The target is the Piso0_001118 protein from Debaryomycetaceae.

Target sequence: MSINTVDLKQDYDLPVNDRGELPFDLMEFETIKYISKTARQSFELRLTRGEQGRSINIRAKDGCVYITNKRLLFITASSGDVTSFALYLSVLPKIQFIHKVVAPWFGANYWEFLFHTNPSISTAFDGLPMDTYFTGSFVFSDGGTFEFYKVFDELLQDIKNNPDIDENLPRYTP

Starting binder sequence: GDQELADYLEVLKIALEHLVDRIKNGMPHSSIQDAAKFIVNIIKESGSEALLDYMADELTAQGDGEADYVRDWIIEKVRQ

Predicted complex (target, then binder):
Amino acid sequence: MSINTVDLKQDYDLPVNDRGELPFDLMEFETIKYISKTARQSFELRLTRGEQGRSINIRAKDGCVYITNKRLLFITASSGDVTSFALYLSVLPKIQFIHKVVAPWFGANYWEFLFHTNPSISTAFDGLPMDTYFTGSFVFSDGGTFEFYKVFDELLQDIKNNPDIDENLPRYTP
Amino acid sequence: GDQELADYLEVLKIALEHLVDRIKNGMPHSSIQDAAKFIVNIIKESGSEALLDYMADELTAQGDGEADYVRDWIIEKVRQ
């Protein structure tokens, strides 16, 4: 996971420009899988385990969400603590990571994820405190949360490593 | 200390919401397993019997056979 590492094109527009071009270059063999329709997604990444009563919050109030076969991207539109957030799909099976859609009684649906910054894979967590838990979210003010979740979860399931068989939960049968 | 334990409890509450949602929505076995393993790791890192008891009570309160099954598996894995 990384902050401010996406090289944005000169004179880019969000989610795409008038020619339909992305604000960033695709890597080799990288293909787009999802683009948010508006710039009305917000991003939050917070430390769930406060250091000495302090909370750490990284926020962007508006931006666009992209999924490729290689990464999840958030690109800030107007203002925030970051210009970009990147989550590489190949890292996720190697760390503690869970995610869901939250559909509250009031307010927009949002995507929530939880992970641990494992010291043994420190290069996967650029600029984050190690050995701690983080909660992240994307709020989708113009809808599309479930479409985003479906695309992301399917890609994540496709890249899963084989788990340790001795520690696997046996299948439940009623 | 007490603040560290309260922090683990906050994380555990969020992770349990993830697990319960996956069970109730009939998500794939691998998805349920991922959330259950995440919870095992939280409780083990905390070293707290109180967090284990909290998890067990929360899953029991669901009134769901699969939640009871996952509860028992988490208890077993934490106590290995």

Every structure and binding effect here is a computer prediction, not a measurement.

## Mutant 1

Q: In the parent, the best design so far, E4 forms a salt bridge with target R49 and M27 grazes target Y149. Does the binder bind better with E4I+M27G?

A: No, predicted binding is about the same, so the parent stays. Neither new residue keeps a steady contact, suggesting that the salt bridge is dispensable.

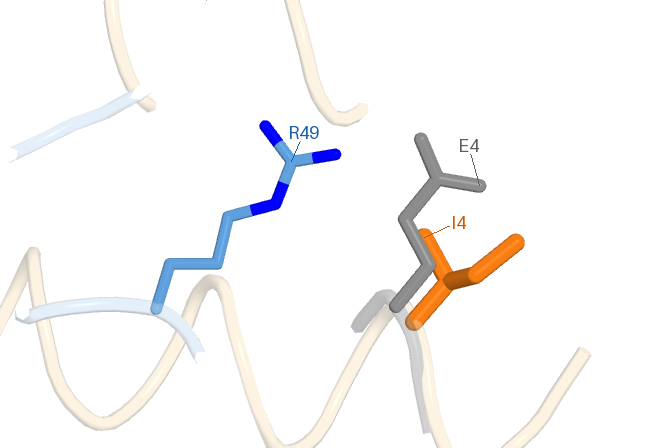
E4I beside R49, with the old side chain gray, the new one orange and target residues blue. The close-ups each come from a single predicted structure, whose polar contacts are dashed; the text goes by what most predictions agree on, which may be fewer bonds.

## Mutant 2

Q: Binder F38 rests against target Q96, F97, I98, L114, F115 and Y133, and A35 brushes I98. Binder Y69 lies on target L169, P170 and Y172, hydrogen-bonding to P170's backbone. Which binds more strongly, A35F+F38M+Y69I or the parent?

A: The parent, by a wide predicted margin. The mutant has no reliable docked structure, and the three substitutions cannot be judged separately.

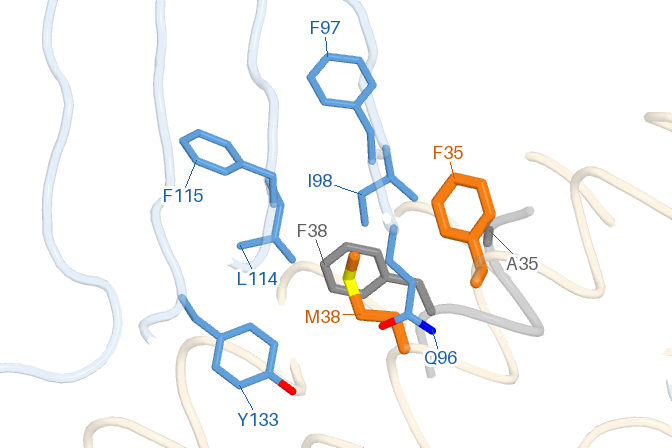
F38M and A35F near target Q96, F97, I98 and L114.

## Mutant 3

Q: Binder F38 and I42 both lean on target Y133. Should I prioritize F38Y+I42V?

A: No, predicted binding falls sharply, and no convincing complex forms. Tyrosine may push a hydroxyl into a largely nonpolar patch, or valine may be too short to cover Y133.

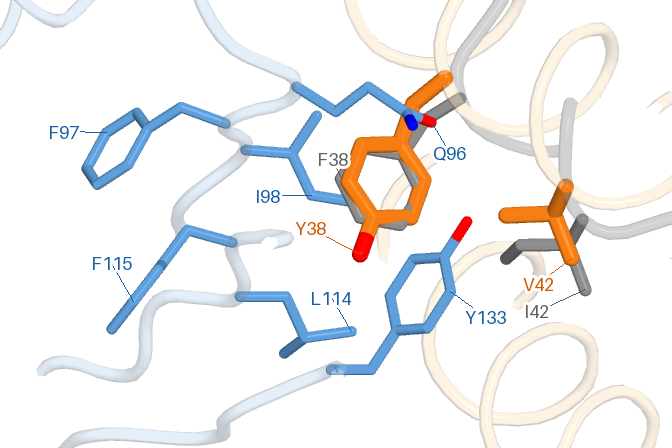
F38Y and I42V near target I98, L114 and Y133.

## Mutant 4

Q: Binder E4 pairs with target R49, F38 covers the patch around target L114, and E66 touches target Y172. Would E4L+F38Y+E66D hurt the binder's grip?

A: Yes, it is expected to weaken binding greatly, leaving the placement uncertain. Sharing F38Y with mutant 3 makes tyrosine a suspect, though it is never tested alone.

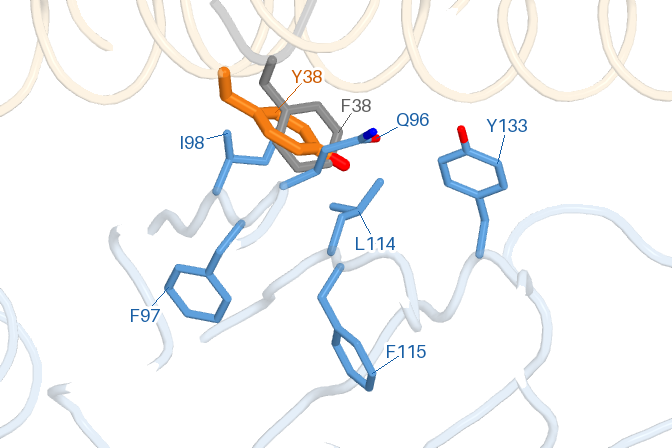
F38Y among target Q96, I98, L114 and Y133.

## Mutant 5

Q: Binder Y8 only skims target R49 and Y133. Does Y8I improve binding?

A: No, computed binding is about the same, and the parent stays. I8 just reaches target T48, so the ring probably contributes little.

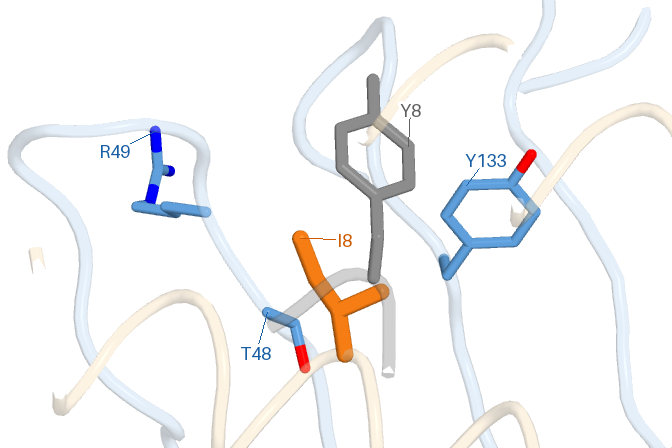
Y8I near target T48, R49 and Y133.

## Mutant 6

Q: Binder Q33 touches target N168 and L169, hydrogen-bonding to L169's backbone, while F38 sits against target Q96, F97, I98, L114, F115 and Y133. How does Q33N+F38M rank against the parent?

A: The mutant is predicted to be stronger and becomes the parent. N33 keeps the old contacts and adds a hydrogen bond to target N168, while M38 retains target Q96, F97, I98 and L114. The shorter amide or the flexible methionine may fit better. In hindsight, A35F or Y69I is the likelier problem in mutant 2.

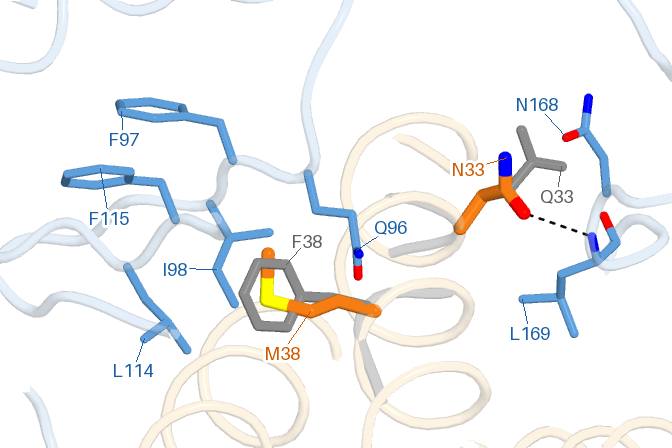
F38M and Q33N with target I98, L114, N168 and L169.

## Mutant 7

Q: Binder I42 and E45 both press against target Y133, and E45 also hydrogen-bonds to it. Is I42T+E45Q worth prioritizing?

A: No, modelled binding drops steeply. Both new residues hydrogen-bond to Y133, but the packing is gone. This suggests that the target's ring needs nonpolar cover, which polar contacts cannot replace.

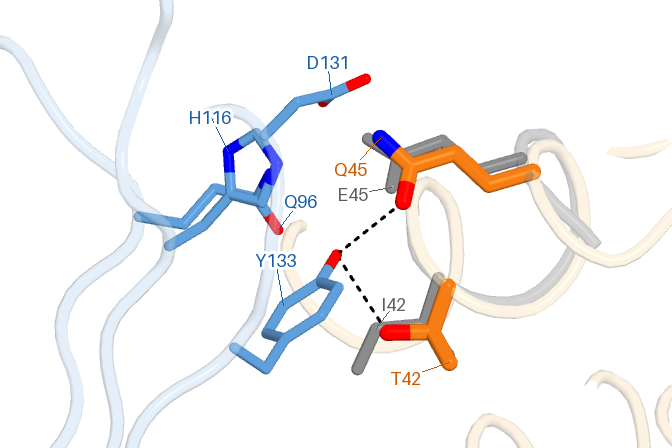
E45Q and I42T near target D131 and Y133.

## Mutant 8

Q: Binder H18 lies along target I98, H99 and K100 and hydrogen-bonds to target E112. Would H18F loosen the grip?

A: Yes, predicted binding weakens. F18 extends its packing to target E112, F113 and L114 but cannot form the hydrogen bond. The wider contact apparently does not outweigh that loss.

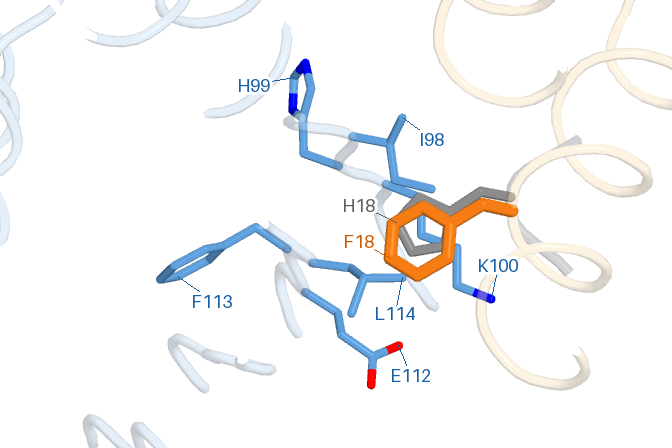
H18F beside target I98, K100, E112 and L114.

## Mutant 9

Q: Binder H29 contacts target L169, P170 and R171, with a hydrogen bond to L169's backbone. Does the binder do better with H29Q?

A: Yes, predicted binding improves, and H29Q is carried forward. The contacts do not explain why: Q29 has no stable partner in this model, and binder N33 loses its hydrogen bonds to the target.

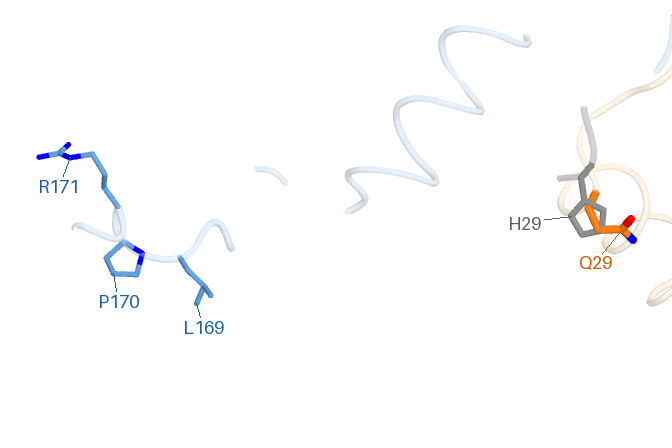
H29Q beside target L169, P170 and R171.

## Mutant 10

Q: Binder E4 now only brushes target R49, M38 nestles against target Q96, F97, I98 and L114, and I42 covers target Y133. Which is stronger, E4K+M38Q+I42V or the parent?

A: The parent is predicted to be far stronger, and the mutant finds no dependable pose. Polar glutamine on a greasy patch is a plausible cause, though valine's shorter reach or lysine's charge near R49 could contribute.

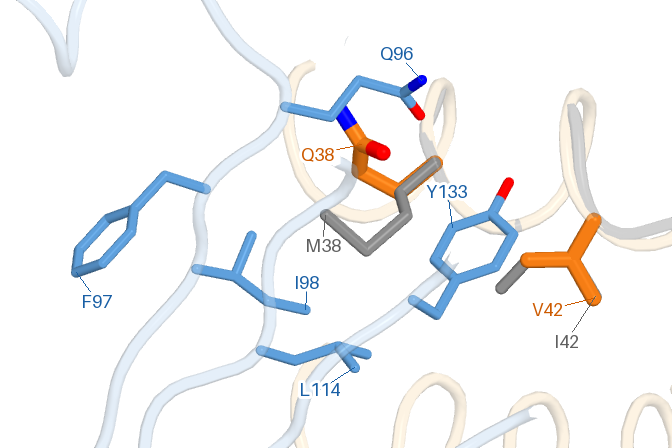
M38Q and I42V laid onto the parent's pose, near target I98, L114 and Y133.

## Mutant 11

Q: Binder I14 lightly touches target R46, T48, E112, L114 and T135. Binder R22 rests on target I98 and hydrogen-bonds to H99's backbone, while G65 has no steady partner. Should I put I14V+R22D+G65P first in line?

A: Yes, predicted binding rises, and this becomes the parent. V14 settles on target L114, D22 makes no lasting contact, and P65 grazes target Y172. Elsewhere, binder M27 meets target Y149, Q29 meets target R171, and S30 hydrogen-bonds to target Q157. The binder may seat better overall, but no single substitution can take the credit.

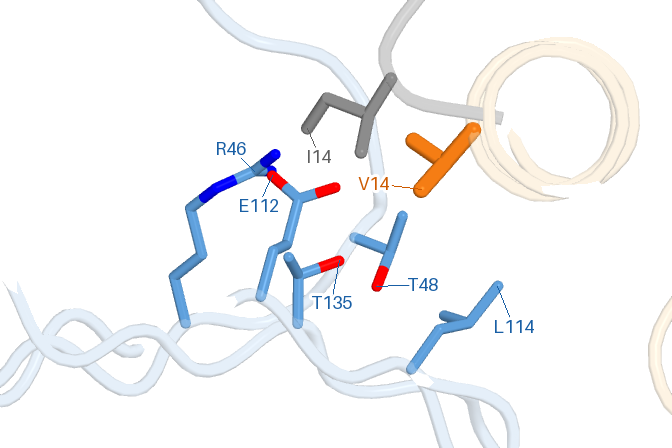
I14V near target T48, E112, L114 and T135.

## Mutant 12

Q: Binder M38 contacts target Q96, F97, I98 and L114, and E66 lies against target Y172. Would M38Q+E66D hurt binding?

A: Yes, severely in the prediction, which yields no trustworthy complex. As in mutant 10, an amide probably suits the nonpolar patch poorly. However, E66D also appears in mutant 4 and may share the blame.

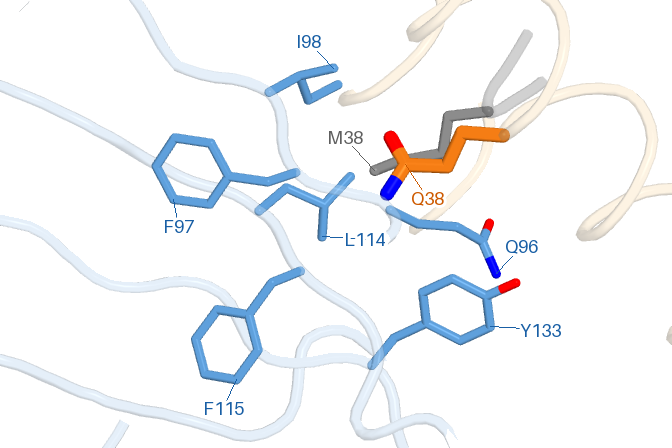
M38Q among target Q96, F97, I98 and L114.

## Mutant 13

Q: Binder A15 skims target I98 and L114, N33 hydrogen-bonds to target N168 and L169's backbone, and I42 leans on target Y133. Is binding better with A15F+N33H+I42S?

A: No, it is predicted to be much worse, with no settled binding mode. The new rings may crowd the interface, and serine would probably leave Y133 uncovered.

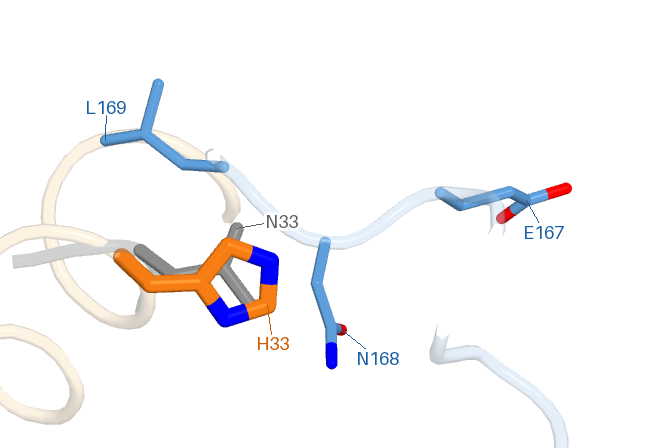
N33H beside target E167, N168 and L169.

## Mutant 14

Q: Binder H18 hydrogen-bonds to target E112, Q29 and N33 to the backbone of target L169, and N33 also to target N168. Where does H18F+Q29D+N33A rank against the parent?

A: They look equivalent in the prediction, so the parent stays. F18 again spreads onto target F113 and L114, D29 grazes target R171, and A33 touches L169. All those hydrogen bonds disappear, so they seem nonessential here, unless gains mask the losses.

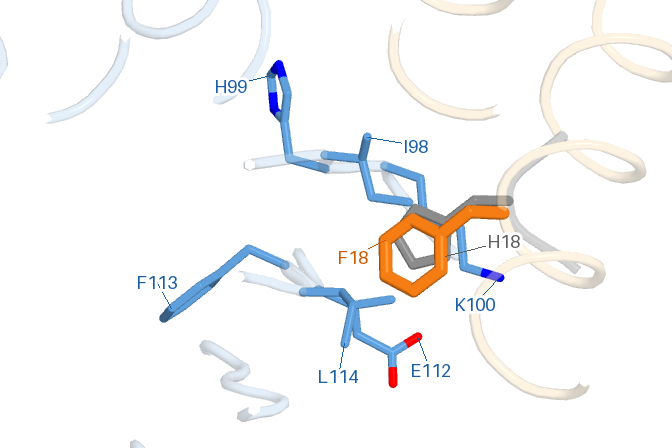
H18F near target K100, E112, F113 and L114.

## Mutant 15

Q: Binder V11 touches target T48 and Y133, H18 spans target I98 to K100 and bonds to E112, and M38 covers the target's L114 patch. Does V11M+H18N+M38V deserve priority?

A: No, computed binding plunges, and the docking becomes unreliable. Short, branched valine may fail to fill methionine's space, although either other substitution could be responsible.

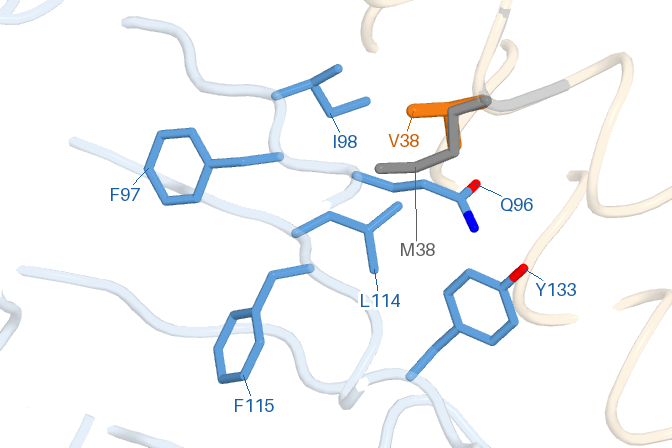
M38V laid onto the parent's pose, near target F97, I98 and L114.

## Mutant 16

Q: Binder H18 still lies on target I98, H99 and K100, hydrogen-bonded to E112. Would H18F alone weaken this parent's hold?

A: No, predicted binding holds steady, and the parent stays. F18 again trades the hydrogen bond for broader packing, while binder V14 loses target L114. The cost seen in mutant 8 apparently depends on the surrounding sequence.

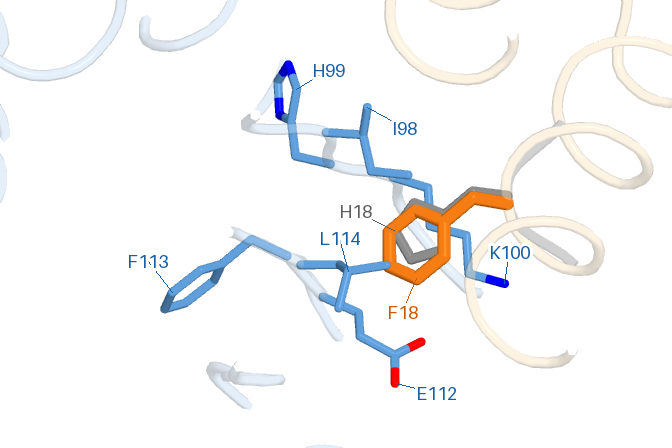
H18F with target I98, H99, K100 and E112.

## Mutant 17

Q: Binder Q3 makes no persistent contact with the target. Does Q3E make a better binder?

A: No, predicted binding is about the same, and the parent stays. E3 finds no steady partner either, which probably explains why the added charge matters little.

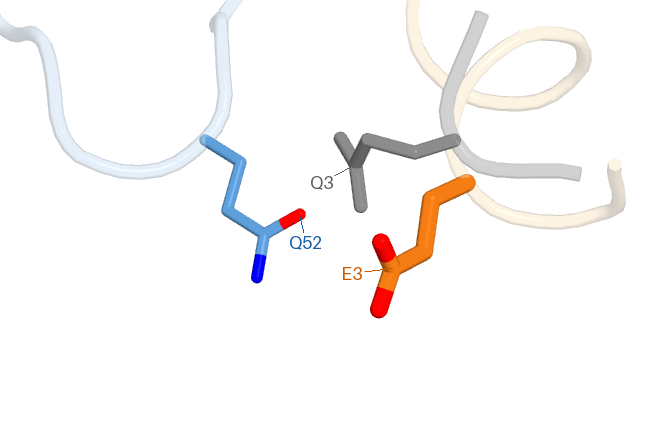
Q3E shown with target Q52.

## What the target wants

The best design is mutant 11, carrying I14V+R22D+H29Q+Q33N+F38M+G65P. It is predicted to bind far better than the starting binder, with a confidently modelled interface.

Final binder sequence: GDQELADYLEVLKVALEHLVDDIKNGMPQSSINDAAKMIVNIIKESGSEALLDYMADELTAQGDPEADYVRDWIIEKVRQ

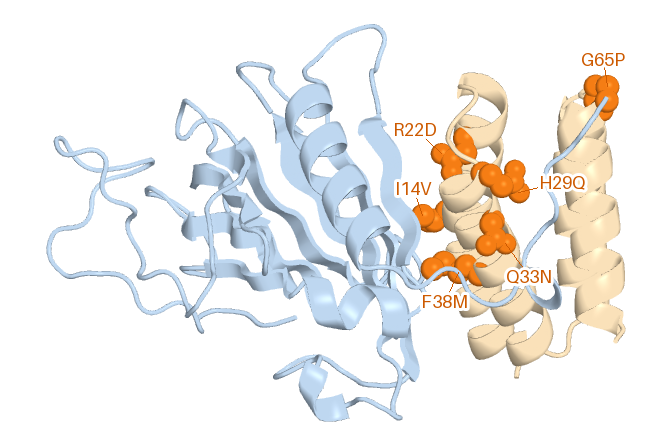
The final complex, with the target pale blue, the binder pale orange and side chains that differ from the start as orange spheres.

The predictions favor nonpolar cover for the target's I98, L114 and Y133 surface: methionine or phenylalanine at binder position 38 and isoleucine at 42, supported by valines at 11 and 14. Histidine at binder position 18 supplies a hydrogen bond to target E112, and phenylalanine there is never an improvement.

Along target N168 to Y172, the models favor glutamine over histidine at binder position 29. The best design also offers this stretch asparagine at 33 and the rings of Y69 and W73, though their separate contributions are untested. Binder D21 and D34 form salt bridges with target K100 and K160, while positions 3, 4 and 8 appear tolerant.

The predictions disfavor tyrosine, glutamine or valine at binder position 38, and smaller or polar residues at 42. Every mutant carrying one fares far worse, although each also carries other substitutions.